# Mutating a nanobody against a carboxymuconolactone decarboxylase family protein

A helical lysine stood out at this site on the target, a carboxymuconolactone decarboxylase family protein, because all three CDRs of the starting nanobody converged on it. Every structure and outcome described here was computed, not measured.

Target sequence: MTIAEDNWNLIKKFTNLTLEDIEKQFVQIFPDLANKIIDDIYGSAYRRKHISMKTRHLITIGIISAMGGCENQLQFQLKAALSLGITPEEIREAFIQVAVFAGNARAINSATIFHSILTEEKINND

Starting nanobody: QVQLQESGGGLVQAGGSLRLSCAASGSVSVSNFAGWYRQAPGKQREFVAISLVNNNLYAGSVKGRFTISRDNAKNTVYLQMNSLEPEDTAVYYCNVSNPFGGYWGQGTQVTVSA

Modelled complex:
């Protein structure tokens, strides 16, 4: 499998995964689905410019939080958000939107996952 | 069966140093988001350090004393712990996550004596 260079340059903003890691962990599970996911996200949606990448990623966090049942994806995308420079406060604001529009239970579940990633209120020390 | 294996724990006097290692098996890569967590008896597991794409984050209680690093060639993530205090006594767990799930080690005991 070959990942287009432009897609690869975008993927690297979200994860430390090497091309070899993606091949071993993602593509070997289901190559056609892996290609589709990479093309849909990094070849299409995340290349659109009408909103910033950070804004788009906060929307993604809100959607998968509201859906529930995507806990593995949520924990990964929360770490990716931190890597993009989205602050914990901005992430918590996405959970506020989830609480209001999708329900408190979804918001609490998502906040609990985020708390498990960052369990200290002074984690952003610099 | 075990995809992450911690090592390097032990007994050390206050002020001492330890380096923890977390070796990943071939299907799991430390190039993912890798982190260290700890759990003292009777307490909830707490965040220690996480390696992100362009930065690392540390719990306030360990910042300046602990350093997370990784060696992709050895598929290993490390936690260098300096100026250890009795309050650092805990079982230390490594965690590696990708979009399909997270992996946890079985933990290594660190005991810091006065």
């Amino acid at each position: 499998m070959t990942i287009a260079e432009d897609n690869w340059n975008l993927i690297k903003k979200f994860t430390n995964l090497t091309l070899e890691d993606i091949e071993k962990q993602f593509v070997q599970i289901f190559p056609d689905l892996a290609n589709k996911i990479i093309d849909d996200i990094y070849g299409s949606a995340y290349r659109r410019k009408h909103i910033s990448m950070k804004t788009r990623h906060l929307i993604t966090i809100g959607i998968i939080s509201a859906m529930g049942g995507c806990e593995n994806q949520l924990q990964f995308q929360l770490k990716a958000a931190l890597s993009l420079g989205i602050t914990p406060e901005e992430i918590r604001e996405a959970f506020i939107q989830v609480a209001v529009f999708a329900g408190n239970a979804r918001a609490i579940n998502s906040a609990t996952i985020f708390h498990s990633i960052l369990t200290e209120e002074k984690i952003n020390n610099d | 069966q075990v995809q992450l294996q911690e090592s390097g724990g032990g007994l050390v006097q206050a002020g001492g140093s330890l380096r923890l290692s977390c070796a990943a098996s071939g299907s799991v890569s430390v190039s993912n988001f890798a982190g260290w967590y700890r759990q003292a008896p009777g307490k909830q597991r707490e965040f220690v350090a996480i390696s992100l794409v362009n930065n690392n984050l540390y719990a306030g209680s360990v910042k300046g004393r602990f350093t997370i690093s990784r060696d992709n060639a050895k598929n290993t993530v490390y936690l260098q712990m300096n100026s250890l205090e009795p309050e650092d006594t805990a079982v230390y767990y490594c965690n590696v996550s990708n979009p399909f799930g997270g992996y946890w080690g079985q933990g290594t005991q660190v005991t810091v004596s006065a």

Numbering runs sequentially along each chain and follows no antibody scheme. That lysine, Lys79, lay against the nanobody's Phe33 and Ile50 and hydrogen-bonded to its Asn95 and Ser97. The starting design was the first running best.

## Trial 1: F33E and Y58T

Together, F33E and Y58T sharply reduced predicted target engagement relative to the running best. Phe33 in CDR1 had rested against target Phe76, Lys79 and Ala80, whereas Tyr58 in CDR2 had no lasting contact. The variant could not be placed reliably. I suspect the cost of burying a carboxylate, although neither mutation was tested alone.

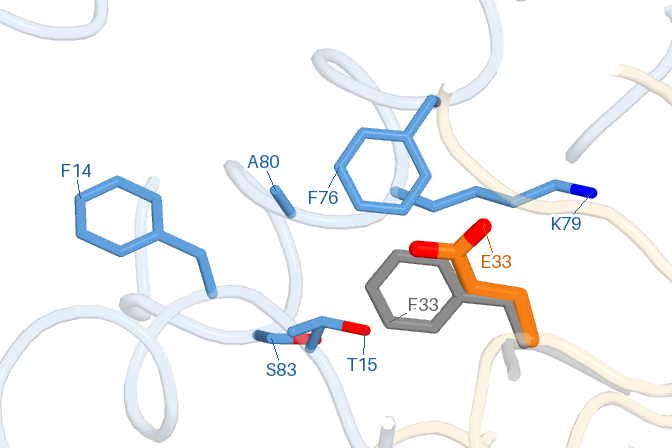
F33E overlaid on the earlier pose near target Phe76, Lys79 and Ala80, with the old side chain gray, the new one orange and target residues blue. The close-ups each come from a single predicted structure, whose polar contacts are dashed; some don't hold up in repeat predictions, and the text doesn't count them.

## Trial 2: P99L

P99L was likely a wash for predicted binding. In CDR3, leucine kept proline's contact with target Phe76 and its backbone hydrogen bond to Gln73, and also reached Leu17 and Phe26. This hydrophobic patch apparently had room, but the extra contacts brought no clear gain, and proline stayed.

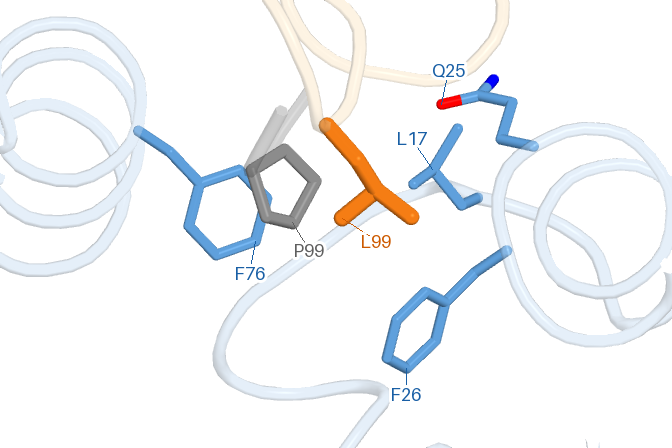
P99L beside target Leu17, Phe26 and Phe76.

## Trial 3: N98G and F100Q

Predicted affinity for the N98G and F100Q variant fell steeply. In CDR3, Asn98 had hydrogen-bonded to target Gln25 and Gln75, and Phe100 had lain against target Phe26 and Ile29. No convincing binding mode remained. A looser loop, the lost aromatic ring or both could have been responsible.

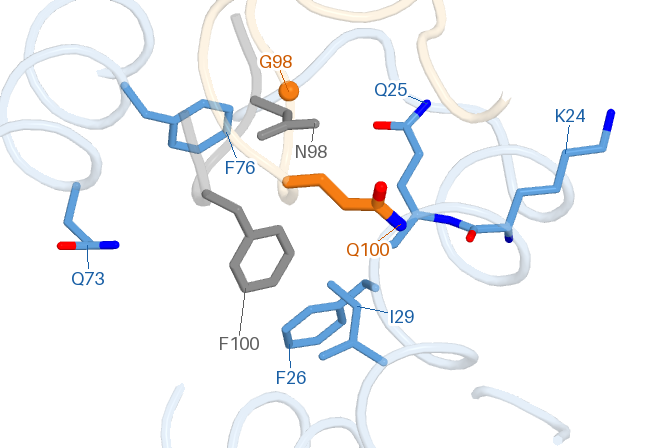
N98G and F100Q overlaid on the earlier pose, near target Gln25, Phe26 and Ile29.

## Trial 4: S29D

S29D weakened modelled engagement. Ser29 in CDR1 had hydrogen-bonded to target Asp21. Aspartate found a bond to target Gln25 instead, but put its negative charge close to Asp21, and that repulsion probably outweighed the new bond.

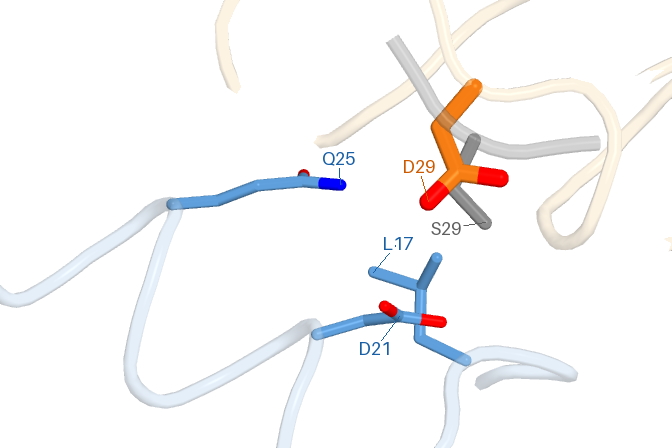
S29D beside target Asp21 and Gln25.

## Trial 5: N32K

N32K was predicted to be a major setback. Asn32 in CDR1 had sat against target Leu17, and with lysine the nanobody's placement became uncertain. A long, charged side chain may have fitted poorly beside that leucine.

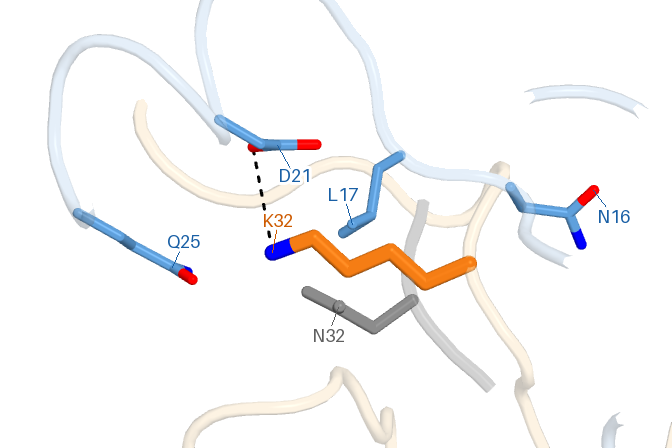
N32K near target Asn16, Leu17 and Asp21.

## Trial 6: S97Q

Predicted affinity for the S97Q variant stayed about the same. Ser97 in CDR3 had hydrogen-bonded to target Gln75 and Lys79, whereas glutamine lay along both and against Phe76. It looked like an even trade of polar bonds for packing, and serine was retained.

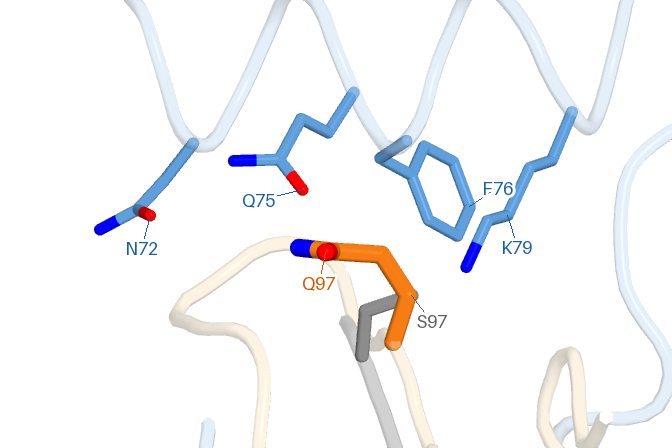
S97Q beside target Gln75, Phe76 and Lys79.

## Trial 7: P99F

With P99F, computed engagement was comparable to the running best. The ring met target Phe26 as well as Phe76, and the backbone bond to Gln73 survived. As with leucine, a larger hydrophobe seemed merely tolerated, and it was not kept.

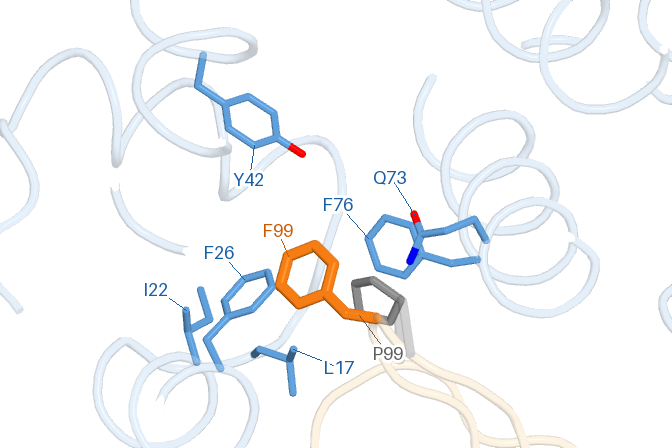
P99F among target Leu17, Phe26 and Phe76.

## Trial 8: S51T and A59G

Pairing S51T with A59G was likely a setback for predicted binding. In CDR2, Ser51 had grazed target Asn16 and Ala59 had leaned on target Glu120, but neither replacement held a steady contact. Small contact gains elsewhere apparently did not compensate, and the two effects could not be separated.

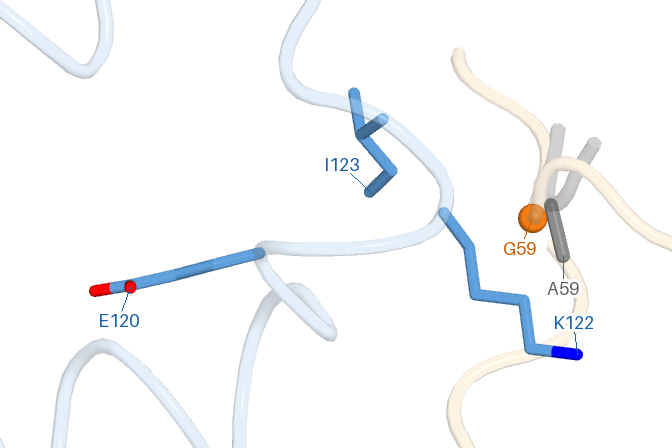
A59G near target Glu120, Lys122 and Ile123.

## Trial 9: F100H

Predicted affinity for the F100H variant dropped sharply, and no dependable pose emerged. Histidine is aromatic but smaller and much more polar than phenylalanine, which suggested that target Phe26 and Ile29 needed a hydrophobic partner.

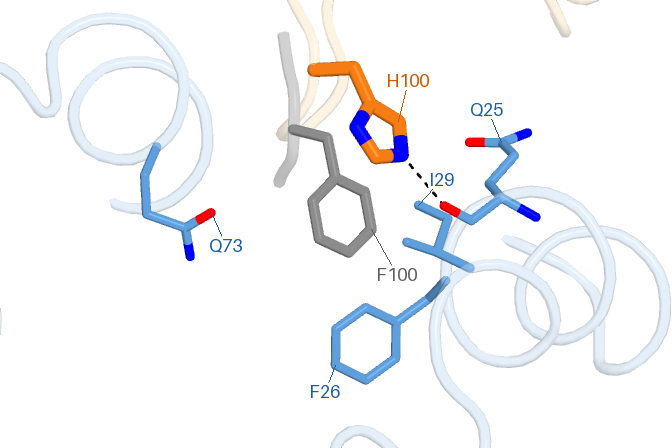
F100H near target Phe26 and Ile29.

## Trial 10: S97G and P99F

S97G with P99F greatly reduced modelled engagement and left the complex poorly defined. P99F alone had been neutral, which pointed to the glycine or the combination. Removing the serine hydroxyl would forfeit its bonds to target Gln75 and Lys79, and glycine might also loosen CDR3.

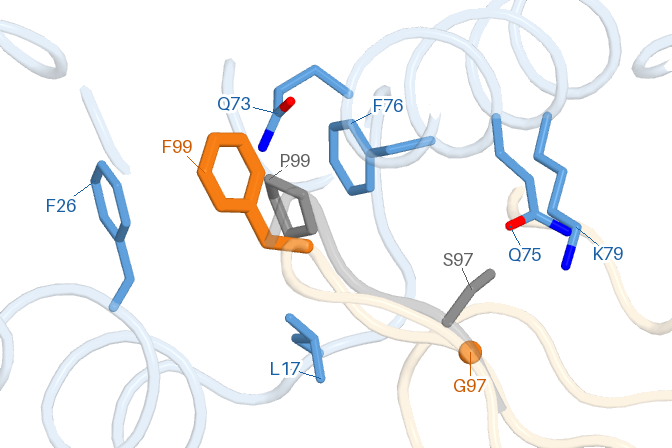
S97G and P99F near target Phe26, Gln75, Phe76 and Lys79.

## Trial 11: G101K

G101K was predicted to be a wash. Gly101 in CDR3 had only brushed target Asn72 and Gln75, and lysine just skimmed Asn72. The position seemed peripheral, and glycine stayed.

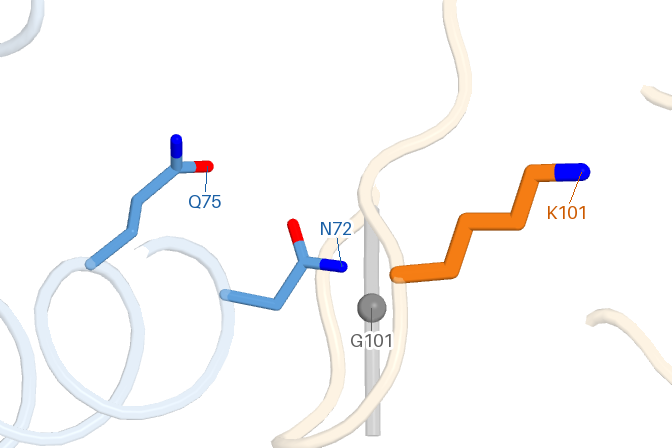
G101K beside target Asn72 and Gln75.

## Trial 12: V53H

Predicted affinity for the V53H variant plunged. Val53 in CDR2 had nestled between the target's Lys13 to Asn16 stretch and Ser83, with a backbone hydrogen bond to that serine. The variant had no trustworthy pose, perhaps because histidine was too bulky or polar for this niche.

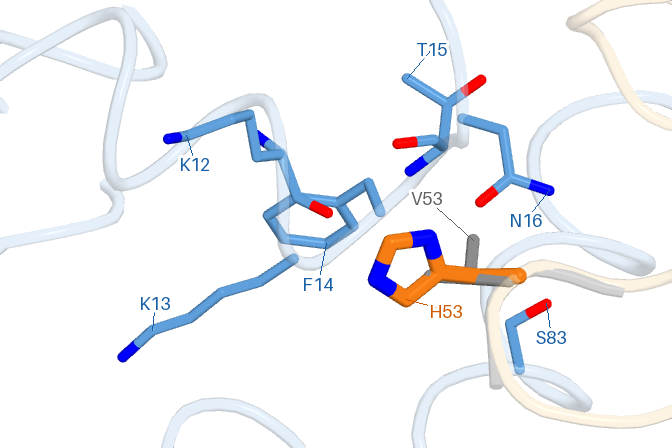
V53H near target Lys13, Phe14, Thr15, Asn16 and Ser83.

## Trial 13: N55K

N55K improved predicted engagement, and this variant became the running best. Asn55 in CDR2 had scarcely reached target Leu82 and Ser83. Lysine lay against Ser83 and hydrogen-bonded to the Leu82 backbone. Its length plausibly brought a donor to a carbonyl available near the end of the helix.

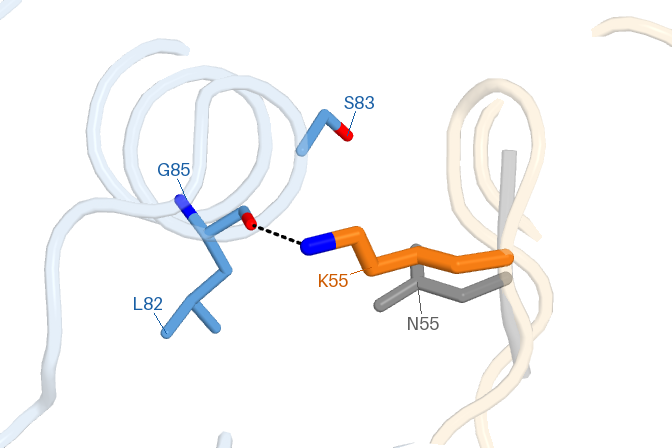
N55K beside target Leu82, Ser83 and Gly85.

## Trial 14: F100L

F100L, added on top of N55K, was likely neutral for modelled binding. In this background Phe100 contacted target Gln25 and Phe26, while leucine met Ile29 and kept the backbone bond to Asn72. Set against histidine, this suggested that hydrophobicity mattered more than aromaticity. Phenylalanine stayed.

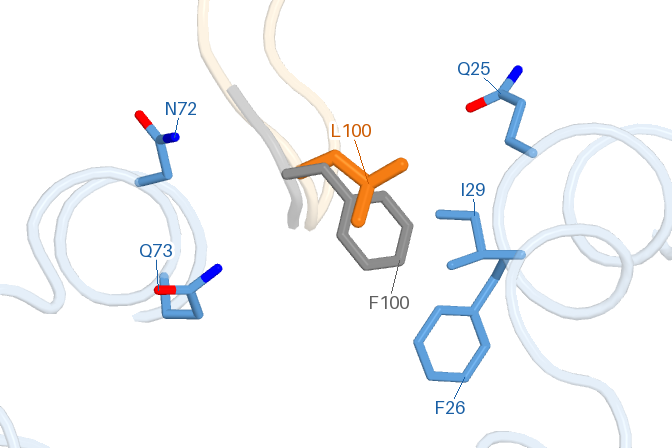
F100L among target Gln25, Phe26, Ile29 and Asn72.

## Trial 15: N32L and F100W

Predicted affinity for the N32L and F100W variant fell far below the running best. The original residues had met target Leu17 and the Gln25 and Phe26 pair, respectively, and the variant could not be positioned with confidence. Tryptophan may have been too large, or leucine a poor substitute for asparagine, but neither was isolated.

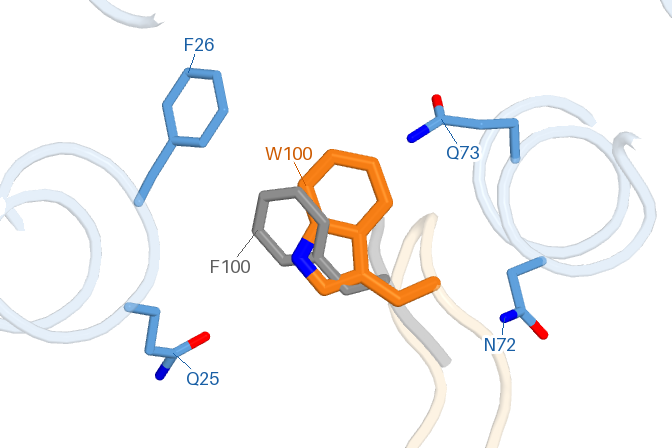
F100W overlaid on the earlier pose, near target Gln25, Phe26 and Asn72.

## Trial 16: S97Q and P99L

S97Q with P99L improved computed engagement, and both were carried forward. Gln97 gave up serine's bond to target Gln75 but lay along Gln75, Phe76 and Lys79, this time keeping a hydrogen bond to the lysine. Leu99 extended proline's packing from target Phe76 to Leu17 and Phe26 and added a backbone bond to Gln25. Each mutation had been neutral alone, so they may have cooperated, although those earlier trials also lacked N55K.

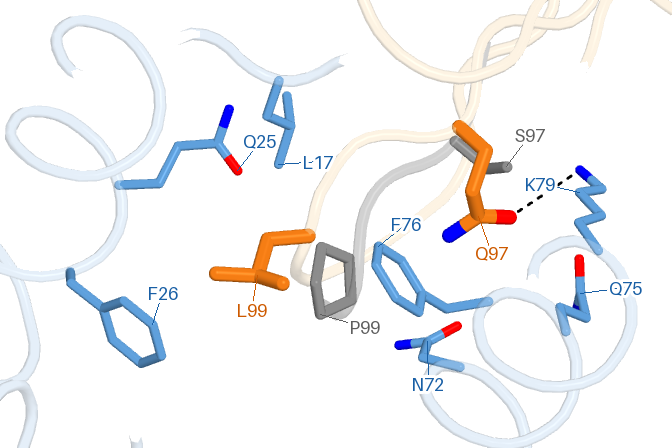
S97Q and P99L among target Leu17, Phe26, Gln75, Phe76 and Lys79.

## The design with N55K, S97Q and P99L

The overall best carried N55K, S97Q and P99L. It was predicted to bind far better than the start, with moderate confidence in the modelled interface.

Final nanobody: QVQLQESGGGLVQAGGSLRLSCAASGSVSVSNFAGWYRQAPGKQREFVAISLVNKNLYAGSVKGRFTISRDNAKNTVYLQMNSLEPEDTAVYYCNVQNLFGGYWGQGTQVTVSA

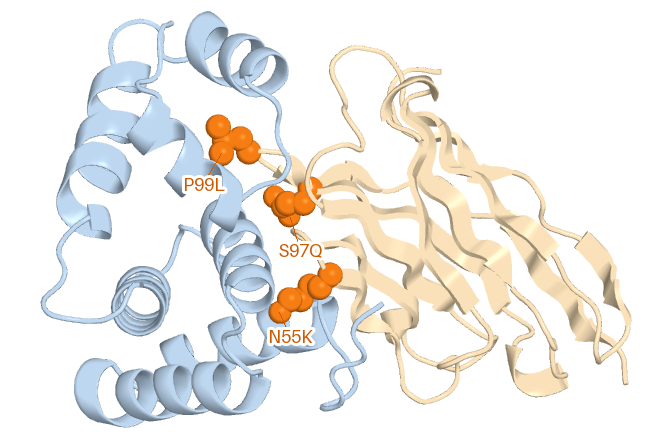
The whole final complex, with the target pale blue, the binder pale orange and the side chains changed by N55K, S97Q and P99L as orange spheres.

## What this target wants

The predictions favored hydrophobic binder residues at 99 and 100, facing target Leu17, Phe26, Ile29 and Phe76. Leucine at 99 did best alongside glutamine at 97, which both packed against and hydrogen-bonded to target Lys79, while phenylalanine or leucine served at 100. They also favored keeping the binder's Phe33 against target Phe76 and Lys79, asparagine at 32 and a compact valine at 53, with lysine at 55 reaching the target's Leu82 backbone.

They disfavored an acid at binder position 29, lysine at 32 and histidine at 53 or 100. Glutamate at 33, glycine at 59, 97 or 98, and glutamine or tryptophan at 100 also looked risky, although that evidence came only from paired mutations.